Thioredoxin, a small redox protein, presents a site made largely of loops and helices, where prolines, glycines, a tryptophan and a methionine lie among a few polar and charged residues. The chemical problem is to cover the nonpolar patches without stranding the polar groups between them. The binder here is a 116-residue nanobody.

Target sequence: MLVHPVKDETFREEVLNHNLPVLVDFWAPWCGPCRMVSSIVDQVAEEYAASIKVVKVNTDENPSTASEYGIRSIPTLMIFKDGQRVDTVIGAVPRTTLSNTLSKYIK

Starting nanobody: QLQLVESGGGLVQAGGSMRLSCAASGSIADYVMGWHRQAPGKQRELVAAILGEDTAYDDSVKGRFTISRDNTKNTVYLQMNSLKVEDTAVYYCARWGATGVRSPYWGQGTQVTVSS

Folding the sequences together gives this model.
Amino acid sequence: MLVHPVKDETFREEVLNHNLPVLVDFWAPWCGPCRMVSSIVDQVAEEYAASIKVVKVNTDENPSTASEYGIRSIPTLMIFKDGQRVDTVIGAVPRTTLSNTLSKYIK
Amino acid sequence: QLQLVESGGGLVQAGGSMRLSCAASGSIADYVMGWHRQAPGKQRELVAAILGEDTAYDDSVKGRFTISRDNTKNTVYLQMNSLKVEDTAVYYCARWGATGVRSPYWGQGTQVTVSS
């Protein structure tokens, strides 16, 4: 699929060393709002497939990455560009909010 | 204390339709609302969720079920069409905030039984 899981061991290569902006979805299976955001993120991944890479990180399974980036609540979306975190969206937000945020880094 | 009351369940033949309602005692406008179901011997699973105008569905119900809300009535609906025997379950309404918690507010549930 366009949105695939990333683990603690592969985060640097998949996210930090990537040449397009990377949208990272931090989630967990027990999290109801994460299911809503996952659907929105899937739609965004298809819409922007040529302009961004989209990955997801299960915070229950990948605590080192979650701790490193200070994940205090889920869902949390982060945008990485050129190996740096450039933006963060906390909580479930409408698709329009996510699209507007992403547009800042694609052009 | 927020209360969620489901209604509209019952017995229906396969291929039929049914609409469930979830009346909330408080505002739902800024919250993720959802419908879950639990079939006998199975875990409770998400069926549909709504935040504002954005919706999400389990793959098993896409194209057949529609979640909607009326914020002026603090009510969430689940329109279920083309019902299958596999849809037989207790359906629960839930409310979360913008971030997840392990224990959202749950309704008491309404039984949906689909006969062949």

Residues are numbered sequentially along each chain, not by an antibody scheme. Nothing is measured in the lab: every structure and outcome is a computed prediction.

At the start, the nanobody's CDR3 lies against target W30, G32, P33 and S73 and forms backbone hydrogen bonds with target I74 and A92. CDR2 covers the area around target M36 and I40, and framework L46 meets target R35. Each step mutates the parent sequence, meaning the best nanobody so far.

## Step 1: position 102

The mutation is R to N at position 102, where the arginine rests against target W30. The variant is expected to be a weaker binder and is dropped. It has no reliable modelled placement, but asparagine may be too short to cover the tryptophan ring.

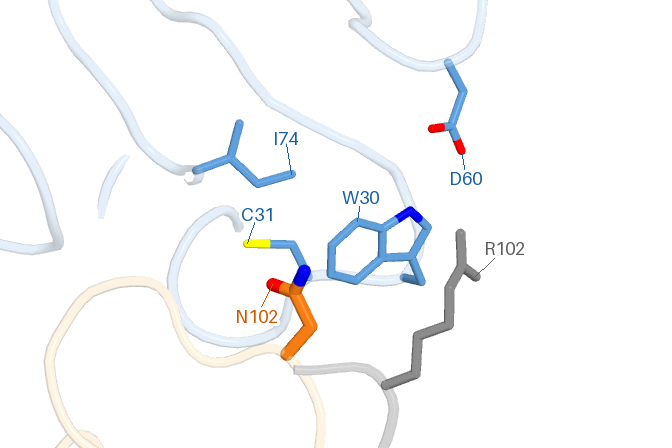
R to N at position 102, overlaid on the parent pose, with the old side chain gray, the new one orange and target W30, C31, D60 and I74 blue. In every panel, a dashed line is a polar contact in that particular model; the discussion ignores those that don't recur across predictions.

## Step 2: positions 50, 54 and 99

This step combines I to L at position 50, D to I at position 54 and T to W at position 99. Binder I50 grazes target M36, binder D54 touches target I40 and hydrogen-bonds to the R95 backbone, and binder T99 sits against target S73 and I74.

A weaker binder is expected, so the parent sequence stays. No dependable pose emerges. Isoleucine cannot form a side-chain hydrogen bond and tryptophan may crowd the loop, but their effects cannot be separated.

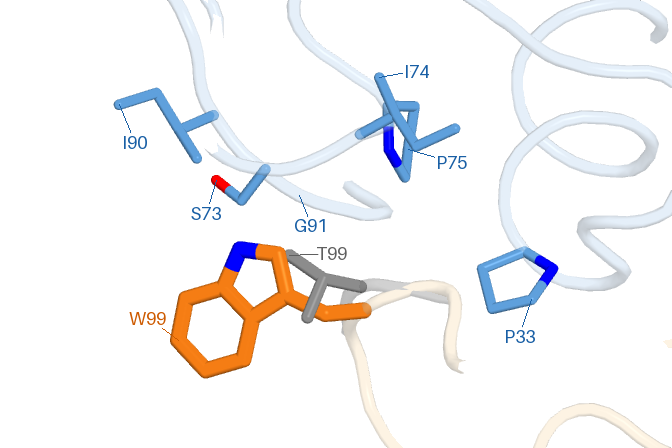
T to W at position 99, near target S73, I74 and P75.

## Step 3: position 98

A to Q at position 98 alters a residue whose backbone hydrogen-bonds to that of target A92. Predicted binding is about the same, and the alanine is retained. Glutamine keeps the bond, which needs no particular side chain, and adds a contact with target G91 that apparently contributes little.

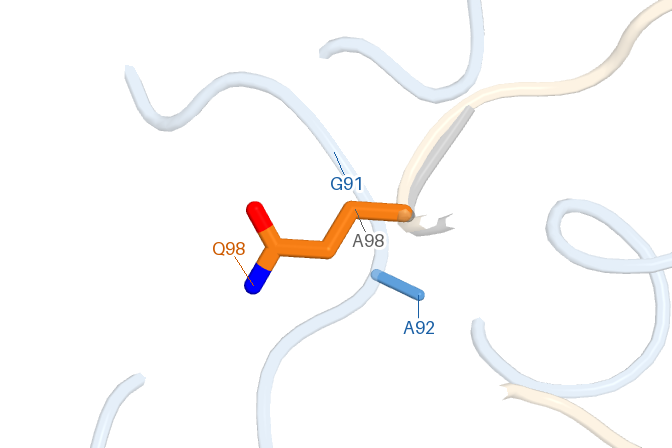
A to Q at position 98, beside target G91 and A92.

## Step 4: positions 56, 98 and 100

The mutations are A to L at position 56, A to P at position 98 and G to A at position 100. Binder A56 touches target M36, while the other two pair with the backbones of target A92 and I74, respectively.

This design is expected to be a stronger binder and becomes the parent sequence. The leucine reaches target R35 as well as M36, the new alanine meets target W30 and C31, and the backbone bonds survive, although binder V32 loses its packing against target P33. Added nonpolar contact and a loop stiffened by proline are plausible reasons, with the credit belonging to the set.

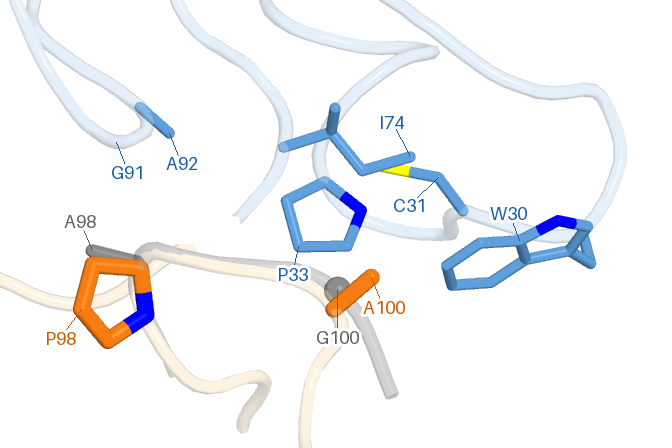
G to A at position 100 and A to P at position 98, with target W30, C31, I74 and A92.

## Step 5: positions 56, 97, 98 and 99

L to D at position 56 comes with G to R at position 97, P to E at position 98 and T to S at position 99. On the target, the leucine covers R35 and M36, the glycine skims P33, the proline bonds to A92, and the threonine contacts S73 and I74.

The result is expected to be a much weaker binder and is discarded. Its placement is uncertain, but burying new charges against largely nonpolar surface is probably costly.

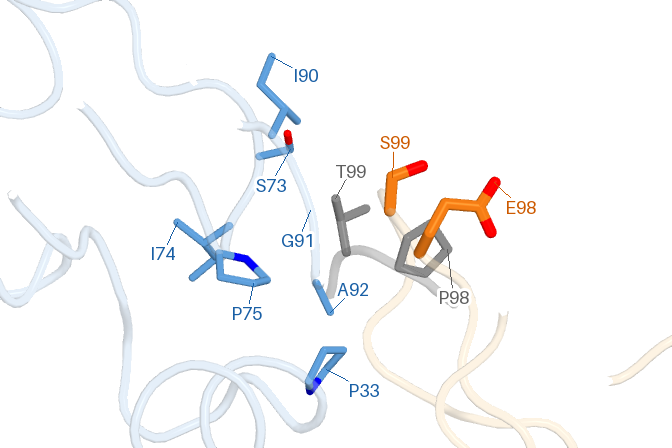
T to S at position 99 and P to E at position 98, overlaid on the parent pose near target S73, I74 and A92.

## Step 6: positions 32, 51 and 100

Here the mutations are V to L at position 32, L to Y at position 51 and A to I at position 100. The valine just reaches target A92, the leucine nestles among target M36, A92, V93 and P94, and the alanine touches target W30 and C31.

The prediction is a far weaker binder, and none is kept. With no trustworthy pose, one can only suspect that enlarging all three side chains spoils a close fit.

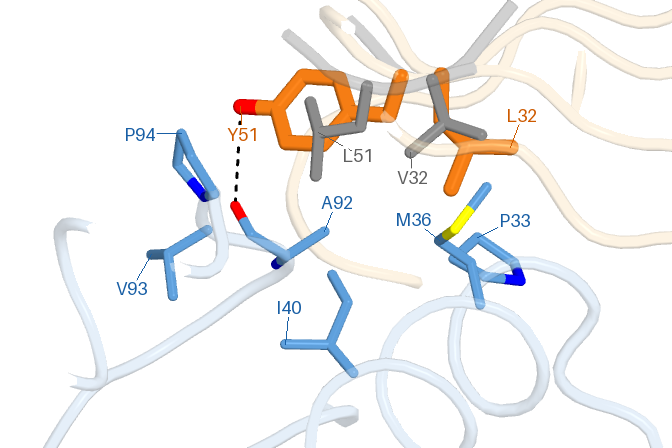
L to Y at position 51 and V to L at position 32, with target M36, A92, V93 and P94.

## Step 7: positions 49, 96 and 98

This variant carries A to V at position 49, W to T at position 96 and P to Y at position 98. The alanine brushes target M36, the tryptophan lies over target G32 and P33, and the proline pairs with target A92.

It is expected to be a much weaker binder and is set aside. The complex is poorly defined, though losing the aromatic ring at position 96 may contribute.

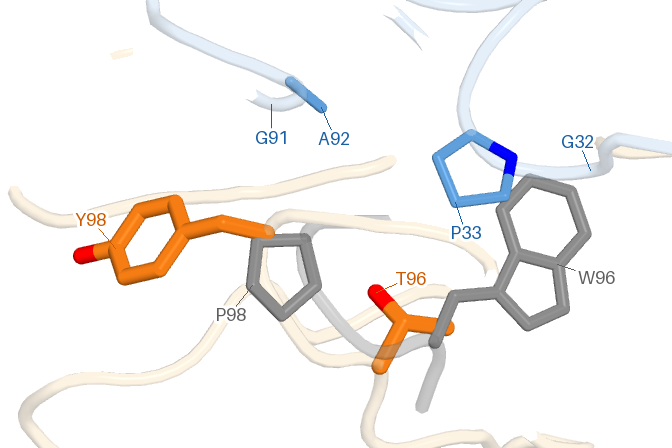
P to Y at position 98 and W to T at position 96, with target G32, P33, G91 and A92.

## Step 8: positions 32, 51, 97 and 99

V to R at position 32 and L to Y at position 51 join G to W at position 97 and T to W at position 99. The valine and glycine lightly touch target A92 and P33, respectively. The leucine sits in the patch around target M36, and the threonine meets target S73 and I74.

Expected binding is far weaker, leaving the parent sequence unchanged. No clear pose results, perhaps because so much added bulk cannot fit.

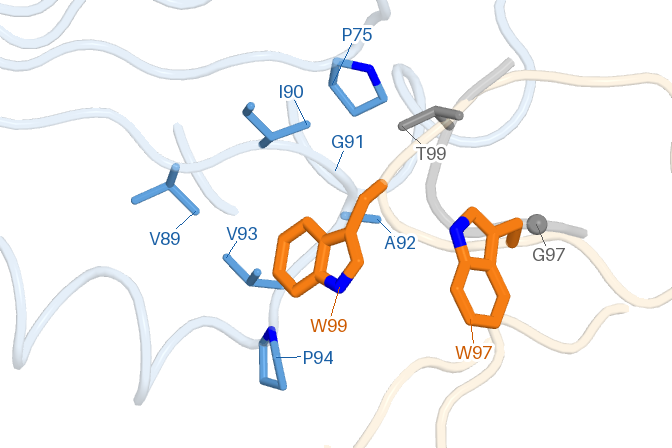
T to W at position 99 and G to W at position 97, overlaid on the parent pose near target P75, I90, G91 and A92.

## Step 9: positions 54, 55, 97 and 100

The step makes D to G at position 54, T to N at position 55, G to I at position 97 and A to V at position 100. On the target, the aspartate engages I40 and R95, the threonine grazes M36, the glycine skims P33, and the alanine meets W30 and C31.

A much weaker binder is predicted, and the set is dropped. Its contacts cannot be read reliably. Removing the aspartate side chain or adding branched residues to CDR3 could each hurt.

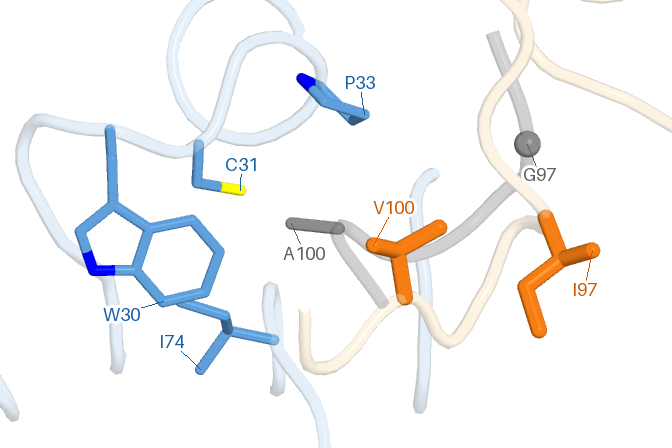
A to V at position 100 and G to I at position 97, with target W30, C31, P33 and I74.

## Step 10: position 96

W to Y at position 96 replaces the ring lying over target G32 and P33. The variant is expected to be a stronger binder and takes over as the parent sequence. Tyrosine touches the same residues, so the contacts do not explain the gain. Its smaller ring may simply sit more comfortably.

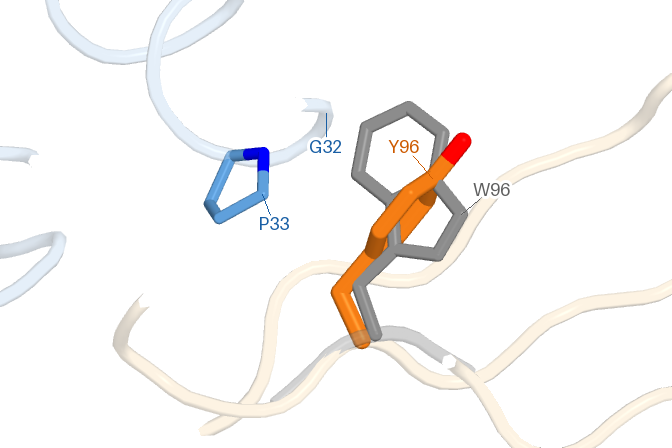
W to Y at position 96, beside target G32 and P33.

## Step 11: positions 56, 96 and 100

L to F at position 56 accompanies Y to I at position 96 and A to L at position 100. The old residues cover target R35 and M36, G32 and P33, and W30 and C31, respectively.

This combination is expected to be a far weaker binder and is not retained. No convincing pose is found. All the replacements are hydrophobic, which suggests that shape matters as well as nonpolar character.

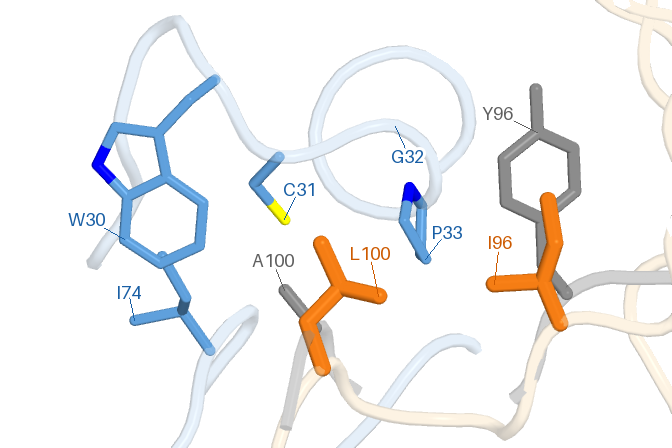
A to L at position 100 and Y to I at position 96, with target W30, C31, G32 and P33.

## Step 12: positions 54, 56 and 100

The mutations are D to W at position 54, L to V at position 56 and A to M at position 100. The aspartate contacts target I40 and the R95 backbone, the leucine target R35 and M36, and the alanine target W30 and C31.

The parent sequence stands, since the variant is expected to be a much weaker binder. Its pose is unresolved, but tryptophan may be too bulky and valine too short for their sites.

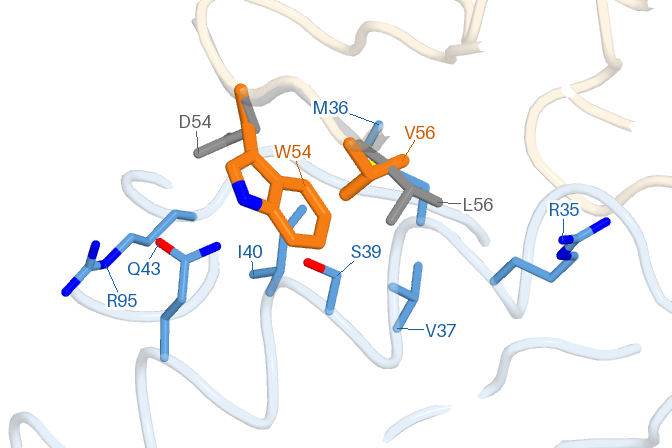
D to W at position 54 and L to V at position 56, overlaid on the parent pose near target R35, M36, I40 and R95.

## Step 13: position 99

T to N at position 99 changes the residue against target S73 and I74. A weaker binder is expected, so threonine stays. Asparagine holds on to target S73 but loses I74, suggesting that threonine's methyl group suits that nonpolar neighbour better than an amide does.

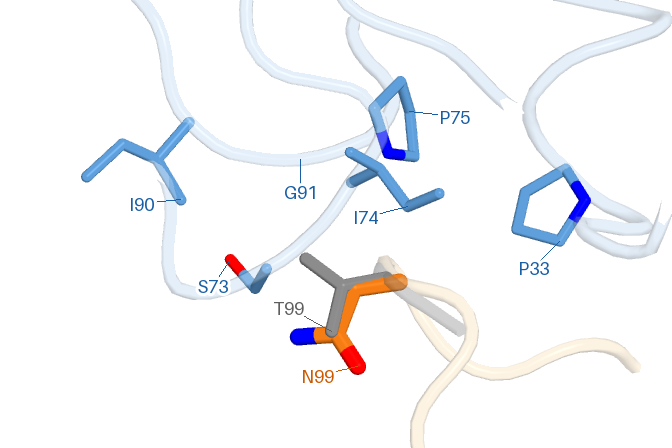
T to N at position 99, near target S73, I74 and P75.

## Step 14: positions 96, 98, 100 and 101

CDR3 receives Y to F at position 96, P to A at position 98, A to R at position 100 and V to R at position 101. On the target, the tyrosine covers G32 and P33, the proline bonds to A92, the alanine meets W30, C31 and I74, and the valine touches S73.

Predicted binding is far weaker, and the set is rejected. The nanobody shifts, losing its backbone bonds to target A92 and I74. Binder F96 retains only target P33, binder A98 grazes target I74, binder R100 leans on target W30, and binder R101 finds no lasting partner. The adjacent arginines may push the loop out of register.

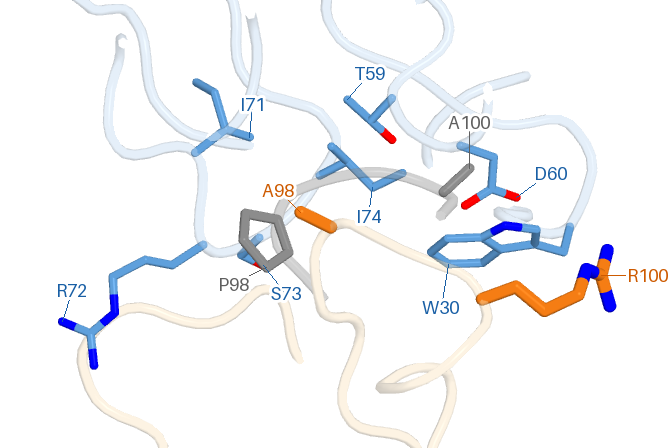
P to A at position 98 and A to R at position 100, with the parent overlaid on the new pose near target W30, S73 and I74.

## Step 15: positions 51, 55 and 100

This step brings L to M at position 51, T to M at position 55 and A to Y at position 100. The leucine sits among target M36, A92, V93 and P94, the threonine brushes target M36, and the alanine faces target W30 and C31.

The variant is expected to be a much weaker binder and goes no further. It cannot be placed reliably, but losing leucine's branched shape or inserting a rigid ring could disturb the fit.

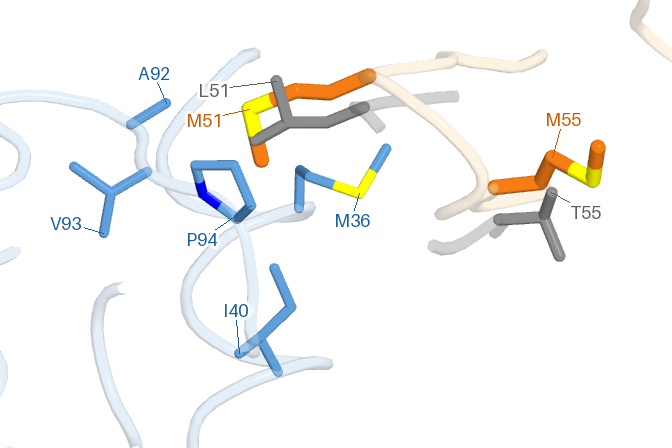
L to M at position 51 and T to M at position 55, with target M36, I40, A92, V93 and P94.

## Step 16: positions 50, 54 and 100

I to L at position 50 is combined with D to H at position 54 and A to Q at position 100. On the target, the isoleucine grazes M36, the aspartate engages I40 and R95, and the alanine meets W30, C31 and I74.

An about equally strong binder is expected, and the parent sequence is kept. The leucine still only grazes target M36. Histidine gives up target R95 but touches M36 and I40 and hydrogen-bonds to S39 and Q43. Glutamine preserves alanine's contacts, lies along target S73 and I74, and adds a hydrogen bond to the I74 backbone. A longer side chain can thus fit at position 100, though the extra contacts bring no net gain.

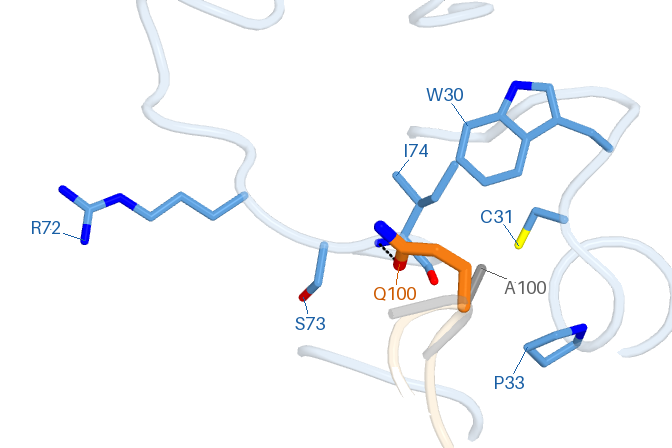
A to Q at position 100, with target W30, C31, S73 and I74.

## Step 17: positions 29, 30, 52 and 101

The mutations are A to I at position 29, D to N at position 30, G to D at position 52 and V to A at position 101. Only the valine has a consistent partner, target S73.

This design is expected to be a stronger binder, and all four mutations are kept. Binder D52 now rests on target P94, and binder N30 lightly touches target A92 and P94. Positions 29 and 101 make no stable contact, and binder D54 loses its hydrogen bond to target R95. The new packing may help, but the contacts do not clearly explain the gain.

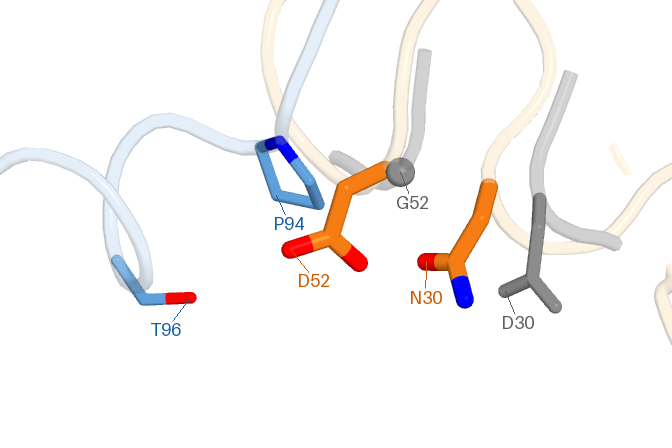
G to D at position 52 and D to N at position 30, near target P94 and T96.

## The resulting design

The design from step 17 is the best overall. It is expected to be a much stronger binder than the starting nanobody, although confidence in its modelled interface is only moderate.

Final nanobody: QLQLVESGGGLVQAGGSMRLSCAASGSIINYVMGWHRQAPGKQRELVAAILDEDTLYDDSVKGRFTISRDNTKNTVYLQMNSLKVEDTAVYYCARYGPTAARSPYWGQGTQVTVSS

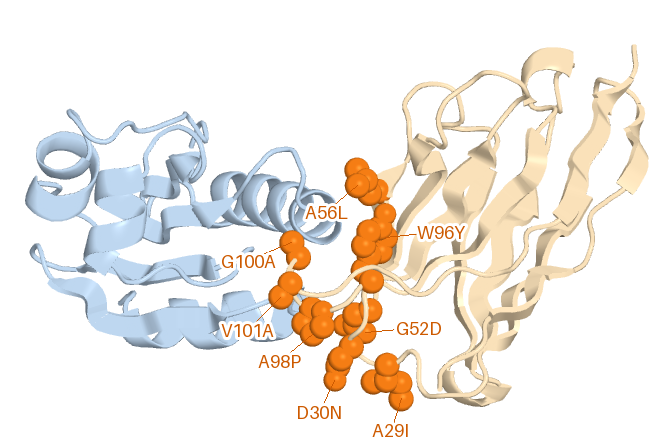
The whole final complex, with the target pale blue, the binder pale orange and side chains that differ from the start as orange spheres.

## What this target wants

The predictions favor a CDR3 whose backbone pairs with target A92 and I74 through binder positions 98 and 100. Proline and alanine fill these roles in the best design, and glutamine appears tolerated at either. Single mutations give the firmest guidance: tyrosine over tryptophan at position 96, threonine over asparagine at 99, and arginine over asparagine at 102.

In CDR2, the favored arrangement has leucines at positions 51 and 56 around target M36, with aspartates at 52 and 54 beside target P94 and R95. Binder V32 and L46 add nonpolar contact with target M36 and R35.

The predictions disfavor replacing binder G97 with bulky residues, exchanging the leucines at 51 and 56, and putting arginine or a hydrophobic residue larger than alanine at 100. These warnings come from combined mutations, so each is tentative on its own.